# Editing a minibinder against a DUF7674 protein

The target is a DUF7674 domain-containing protein from Mucilaginibacter.

Target sequence: MPKSKANKNNTNLITVNDCLTTDQFLILYSEEFPNLESEIYDEGCRDLIYVQIGLLSNYINECIKEGAIKEVRRAFIFFERIVNRVNSEVENAFYVSFLEHIKMGGDSENAVASRKLLNPKYLEIWRGLNELMFPDKIAGTKKKKSPDKSTRIKIKR

Starting binder, the initial baseline: MYVNKKFLELRKILFEDVKKVLDEQEEDEVSEETLKKVYEVMKNFYEKYKDEPETEKVLQQVAVDAGNVFGGKKLMKKLVKMAKEILN

In silico complex, binder last:
Amino acid sequence: MPKSKANKNNTNLITVNDCLTTDQFLILYSEEFPNLESEIYDEGCRDLIYVQIGLLSNYINECIKEGAIKEVRRAFIFFERIVNRVNSEVENAFYVSFLEHIKMGGDSENAVASRKLLNPKYLEIWRGLNELMFPDKIAGTKKKKSPDKSTRIKIKR
Amino acid sequence: MYVNKKFLELRKILFEDVKKVLDEQEEDEVSEETLKKVYEVMKNFYEKYKDEPETEKVLQQVAVDAGNVFGGKKLMKKLVKMAKEILN
Repeated sequence: MPKSKANKNNTNLITVNDCLTTDQFLILYSEEFPNLESEIYDEGCRDLIYVQIGLLSNYINECIKEGAIKEVRRAFIFFERIVNRVNSEVENAFYVSFLEHIKMGGDSENAVASRKLLNPKYLEIWRGLNELMFPDKIAGTKKKKSPDKSTRIKIKR
Repeated sequence: MYVNKKFLELRKILFEDVKKVLDEQEEDEVSEETLKKVYEVMKNFYEKYKDEPETEKVLQQVAVDAGNVFGGKKLMKKLVKMAKEILN
């Protein structure tokens, strides 16, 4: 029942009351991904929300490489379910430390499968974030290039 | 989507300076000499922007960014340690 529509003209500041605190978020995050709990609360990461959320992107990128698509789906569902319920700092960290860093570019079977799991709204945000910060390449493509003799520049006519 | 414009500005500044140092290296692993240069870049950034409320968050995020682009979680954790030392 959408009763909140009737109060738009007379509403006070109520959105803050509905936002999860960082500590509340960390509880839900640790419950969803118990394998990350010890790292999330490690002294090296404690109170560093951008790093703590970056642990999730690191984990999911390994899942994409390994083809553990069920885990990728779980992470995207968790993100989509919670990103609009957290405070602004956690929300920002979710976009820049998690979504932006998901390495699902290119044509690999696992990358294609992963992109299909994300709601199109967030997939477009992912594309935009990658172009903003990493304009040279889609995320996940960093390769070593050794020069060889076939590419040497020669002076000729 | 909500992204703080000042955060993104400062993030770009720091990451581009860190990237320049890391791009000069051809090895698979980042040398200690390169890590020392990255530390100095991060420390100079902190001293220049320490009055901005976003600066601590930017140090965190750039550690994540550098790990994503260059050396994975191992590099990220090293830069987090540097950030914590700088903020101490």

Every structure and binding outcome here is computed rather than measured.

## 1. K73L

Binder K73, on helix 4, forms a salt bridge with target E39. Carrying K73L, the binder is predicted to bind worse than the baseline. L73 lies against target N58 and the binder repositions, probably because leucine cannot pair with the acid. The edit is dropped.

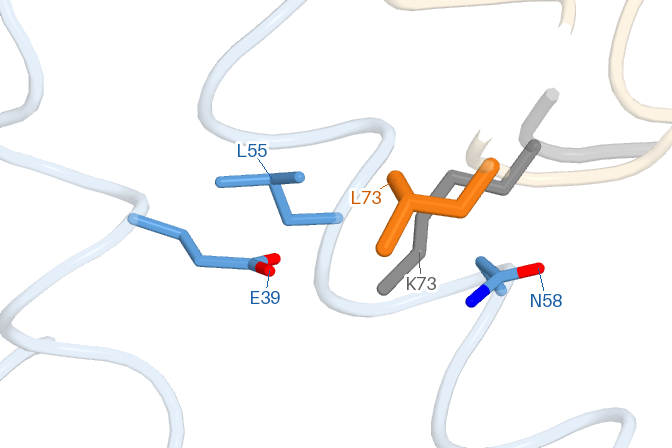
K73L near target E39, L55 and N58, with the old side chain gray, the new one orange and target residues blue. Here and below, any dashes link polar atoms that lie close in one sampled model; the text follows the consensus of the predictions, so the two can differ.

## 2. Q60I/N68K/K84R

On binder helix 3, Q60 hydrogen-bonds to the target's Y50 backbone and N68 to target H101; on helix 4, K84 bonds to the target's E43 backbone. With these edits, predicted affinity falls sharply, and the baseline stands. No reliable complex emerges, so contacts cannot identify the cause.

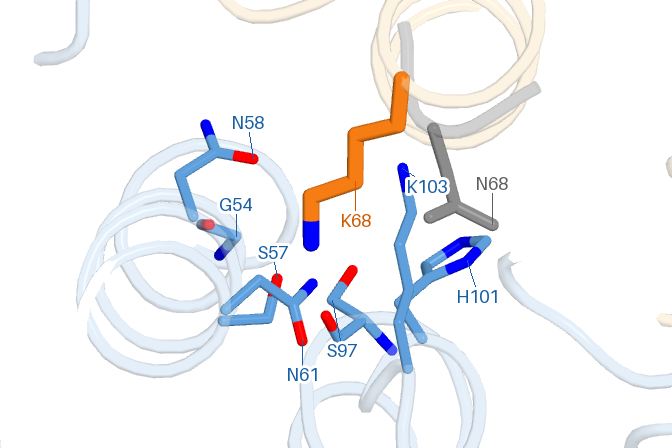
N68K, overlaid on the baseline pose, near target N58, H101 and K103.

## 3. N68T

Binder N68 touches and hydrogen-bonds to target H101 and shares a backbone hydrogen bond with target K103. N68T is modelled as binding tighter and becomes the baseline. T68 keeps these interactions, while binder V64 trades target S97 for H101 and binder F15 leaves target F134. The contacts do not clearly explain the gain.

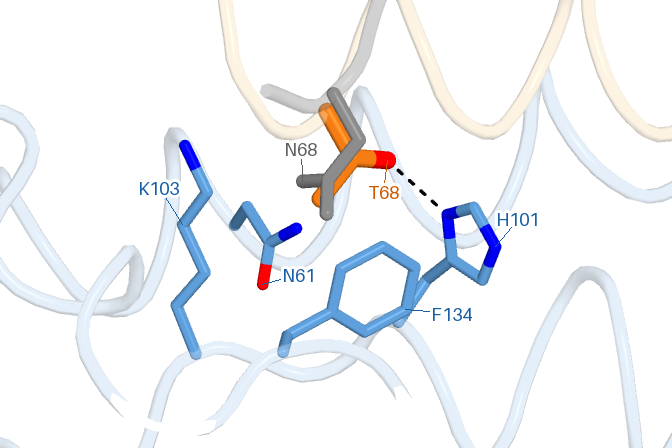
N68T beside target H101, K103 and F134.

## 4. Y2S/L8Q/K73N

Binder Y2, in the opening loop, grazes target N92, L8 on helix 1 has no lasting contact, and K73 pairs with target E39. Were the binder to take these edits, the expected result would be a large loss of binding, so none is kept. The binder resettles, with S2 hydrogen-bonding to target E91 and N73 to target N58. The missing salt bridge may contribute, as in design 1.

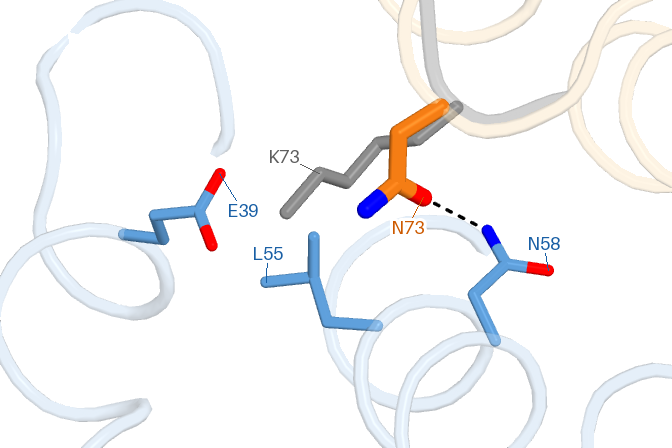
K73N beside target E39, L55 and N58.

## 5. V3I

Binder V3, in the opening loop, rests against target V96. The predicted outcome for V3I is about even with the baseline, which stays. I3 only brushes target N92, Y95, V96 and L129, suggesting that the extra carbon adds little packing.

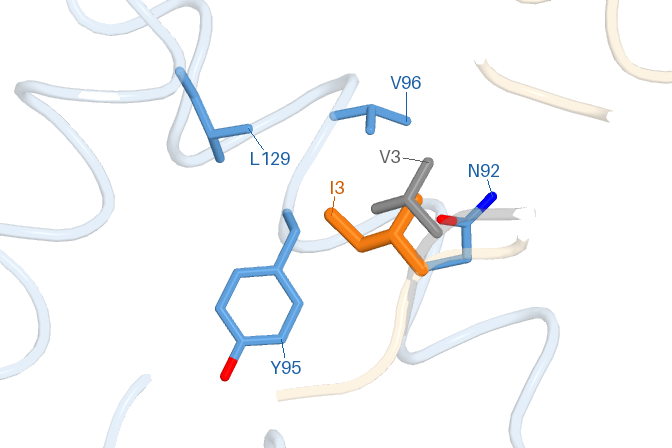
V3I near target N92, Y95, V96 and L129.

## 6. M1K/R11H/Q60F

Binder M1 touches target Y95 and L129, R11 on helix 1 forms a salt bridge with target E100, and Q60 bonds to the target's Y50 backbone. Carrying these edits, the binder is predicted to bind far worse, and they are dropped. It cannot be placed with confidence. Each edit plausibly removes useful chemistry, but none is isolated.

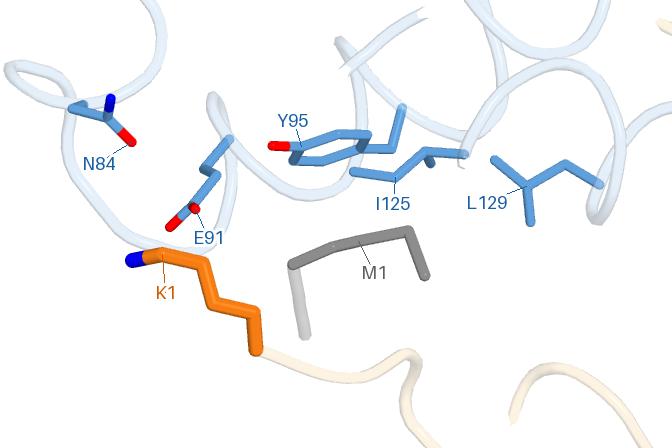
M1K, overlaid on the baseline pose, near target Y95, I125 and L129.

## 7. L22G

Binder L22, on helix 1, makes no consistent contact with the target. With L22G, computed affinity falls steeply, and the baseline holds. G22 also stays off the interface, yet the binder moves, separating its V64 from target H101 and its M76 from target V51. Glycine removes hydrophobic bulk and favors helices poorly, so it may weaken the supporting fold.

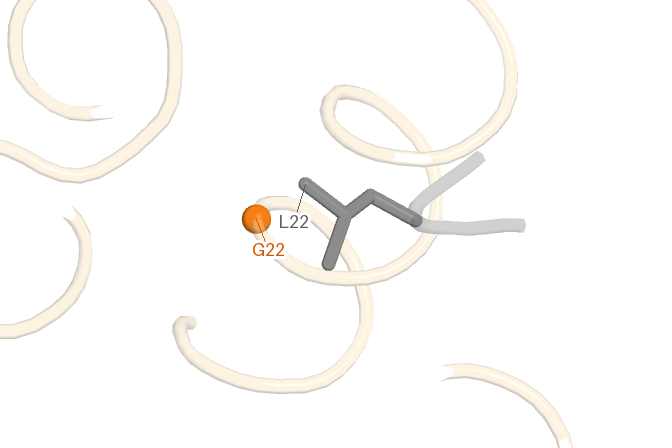
L22G, with the old binder overlaid on the new pose and no target residue close enough to draw.

## 8. Q61M/D65L/F70W

On binder helix 3, Q61 hydrogen-bonds to the target's V96 backbone, S97 and H101, D65 bonds to target H101, and F70 lacks a regular partner. This design is modelled as binding far more loosely and is discarded. In an altered pose, M61 and L65 still touch target H101, while W70 remains unengaged. Hydrophobic contact probably cannot replace the lost hydrogen bonds, though W70 may also matter.

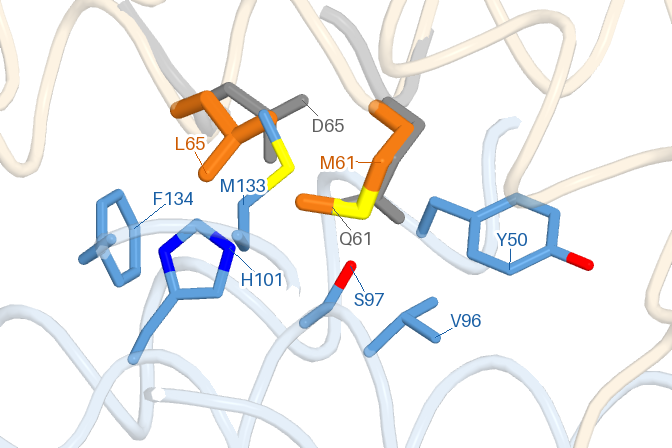
Q61M/D65L near target V96, S97, H101, M133 and F134.

## 9. V3I/K12P/A83M

Binder V3 touches target V96, while K12 on helix 1 and A83 on helix 4 have no lasting contacts. Were the binder to take these edits, the predicted result would be improved binding, so all three join the baseline.

M83 meets target L48 as binder K84 releases it, I3 grazes target N92 and V96, and P12 stays off the interface. Binder Q60 gains a hydrogen bond to the target's I49 backbone. V3I alone is neutral in design 5, and methionine's hydrophobic reach is a plausible cause, but A83M is not separated from K12P.

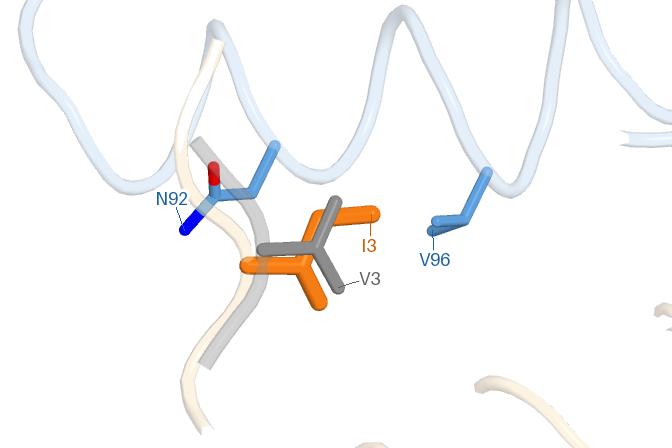
V3I beside target N92 and V96.

## 10. I3Y

Binder I3 lightly contacts target N92 and V96. The computed outcome for I3Y is no clear gain or loss, so isoleucine stays. Y3 lies more fully against target N92, Y95 and V96, suggesting that extra packing from this loop position matters little.

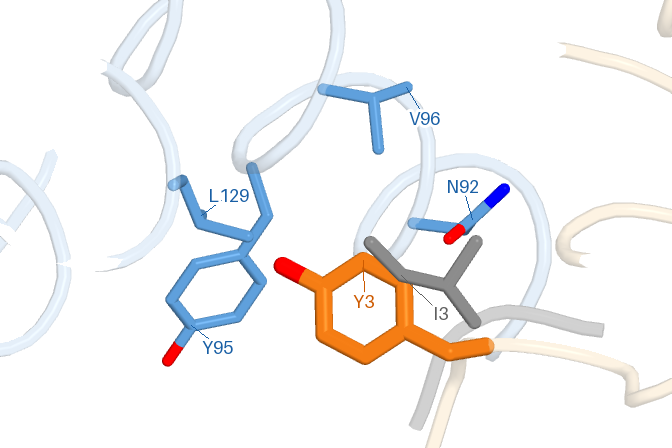
I3Y beside target N92, Y95 and V96.

## 11. F15H

Binder F15, on helix 1, touches target F134 in this baseline. Carrying F15H, the binder is predicted to bind much like the baseline, which is retained. H15 meets target M133 instead, binder K57 sits closer against target E89, and binder D65 approaches the like-charged target E100. These changes may offset one another.

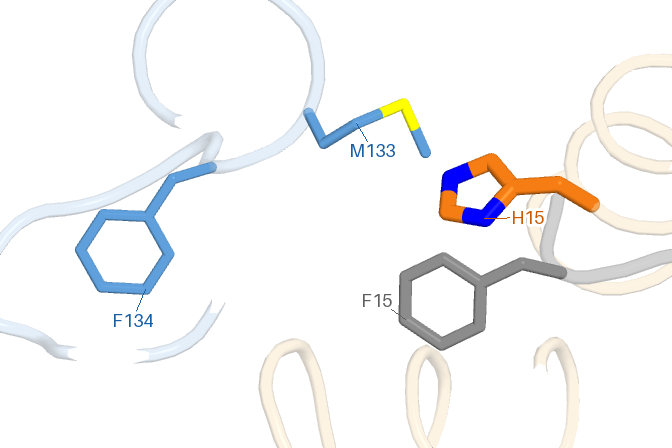
F15H beside target M133 and F134.

## 12. P12S/E56D/K73W

Binder P12 has no regular partner, E56 on helix 3 brushes target L48, and K73 forms its salt bridge with target E39. With these edits, modelled affinity falls, and none is kept. S12 and D56 make no lasting contact. W73 hydrogen-bonds to target E39 and spreads over target C45, V51, L55 and I153, while binder Q60 loses its bond to target I49. Broader contact may not compensate for the missing charge, although the other edits could contribute.

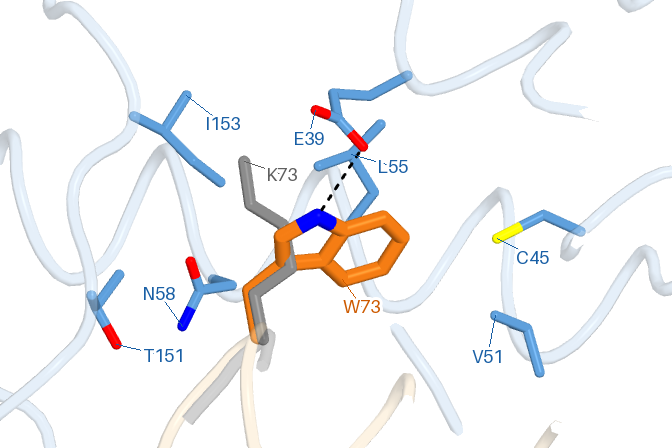
K73W among target E39, C45, V51, L55 and I153.

## 13. K84R

Binder K84 hydrogen-bonds to the backbone of target E43 and G44. K84R is expected to bind roughly on par with the baseline, so lysine stays. R84 keeps those bonds and reaches the target's R46 backbone and L48. Either long, positive side chain appears to satisfy this target loop.

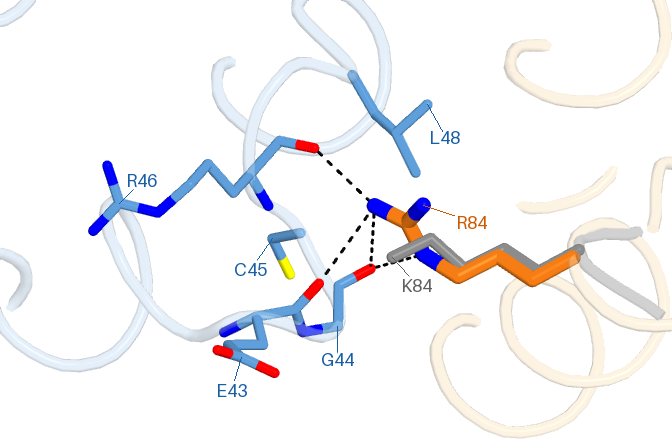
K84R beside target E43, G44, R46 and L48.

## 14. K57E/Q60D/M76N

On binder helix 3, K57 pairs with target E89 and Q60 bonds to the backbone of target I49 and Y50; on helix 4, M76 touches target V51. Were the binder to take these edits, the predicted result would be a large loss of binding, so they are dropped. E57 faces target E89 with the same charge, the shorter D60 loses the backbone bonds, and polar N76 only grazes target V51. Each change could plausibly hurt.

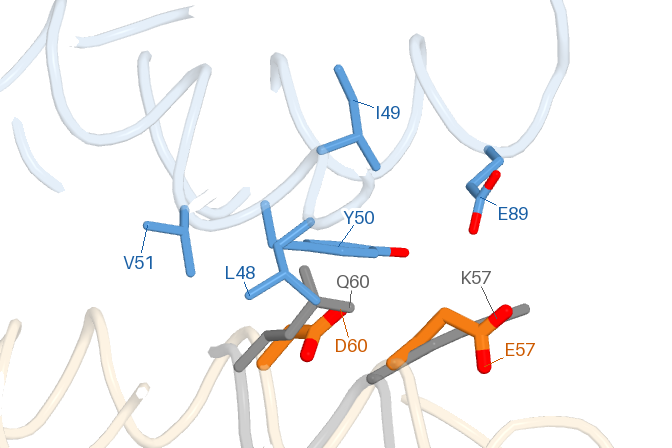
K57E/Q60D near target L48, I49, Y50, V51 and E89.

## 15. V64L/D65E/F70K

On binder helix 3, V64 touches target V51 and H101, D65 bonds to target H101, and F70 lies off the interface. The computed binding outcome for these edits is a large loss, leaving the baseline in place. The binder reorients, L64 meets target G54, and neither E65 nor T68 hydrogen-bonds to target H101. Longer side chains may crowd this patch, or K70 may disturb the binder's fold.

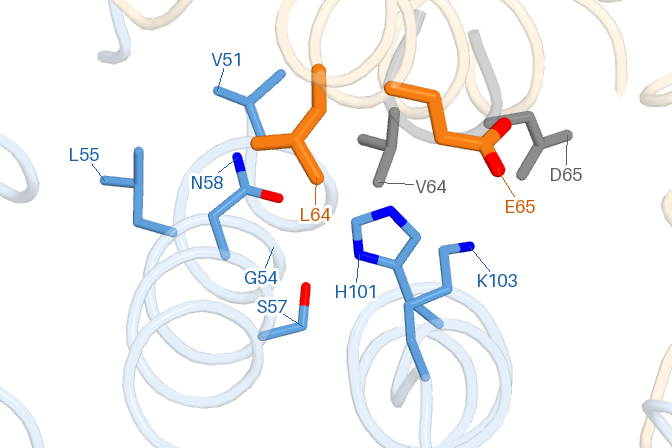
V64L/D65E near target V51, G54 and H101.

## 16. Y2Q

Binder Y2 makes only glancing contact with target N92. Carrying Y2Q, the binder is predicted to bind about as well as the baseline, and tyrosine stays. Q2 has no lasting partner, suggesting that the original contact contributes little.

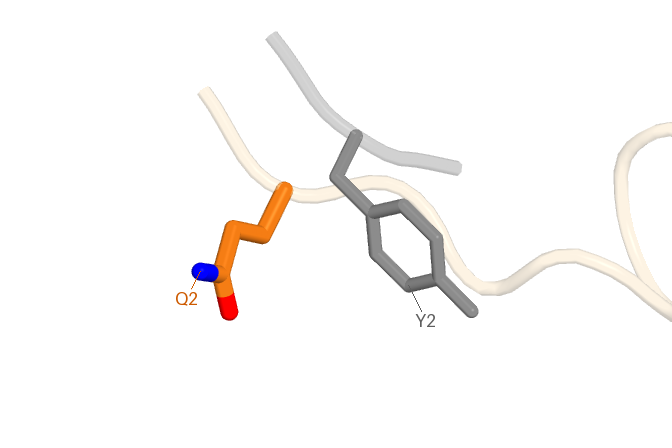
Y2Q, with no target residue close enough to draw.

## The best design and what the target favors

Design 9 is the best overall. It carries V3I/K12P/N68T/A83M, has a confidently modelled interface and is predicted to bind far better than the starting binder.

Final sequence: MYINKKFLELRPILFEDVKKVLDEQEEDEVSEETLKKVYEVMKNFYEKYKDEPETEKVLQQVAVDAGTVFGGKKLMKKLVKMMKEILN

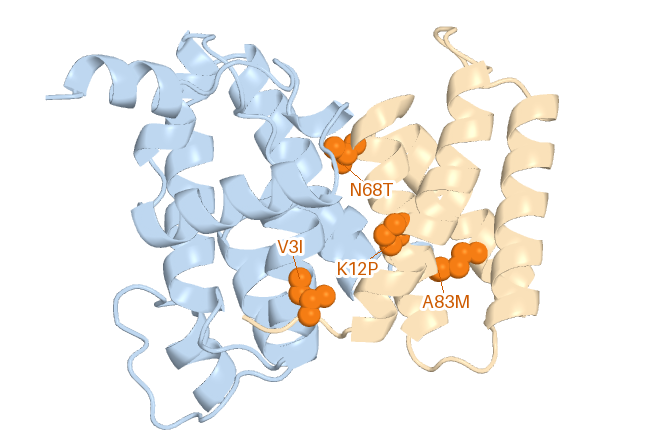
The final complex, with the target pale blue, the binder pale orange and side chains that differ from the start as orange spheres.

The predictions favor an interface carried mainly by binder helices 3 and 4. Its center is polar: Q60 reaches the target's I49 and Y50 backbone, while Q61, D65 and T68 hydrogen-bond to target H101. N68T is the only edit with a predicted gain on its own.

They also favor positive side chains opposite the target's acids: binder K73 and K77 at target E39, K57 at target E89, and R11 at target E100, with the clearest evidence for K73. Lysine or arginine serves at binder position 84. Hydrophobic binder residues complete the modelled interface, with V64, M76 and V80 at target V51, M83 at target L48, and F7 at target Y50 and V96. Binder positions 2, 3 and 15 tolerate the single edits tried.

The predictions argue against removing the charge at binder position 73 or placing glycine at 22. Less directly, since these edits come in groups, they disfavor an acid at 57, losing hydrogen bonds at 60, 61 and 65, and lengthening the side chains at 64 and 65.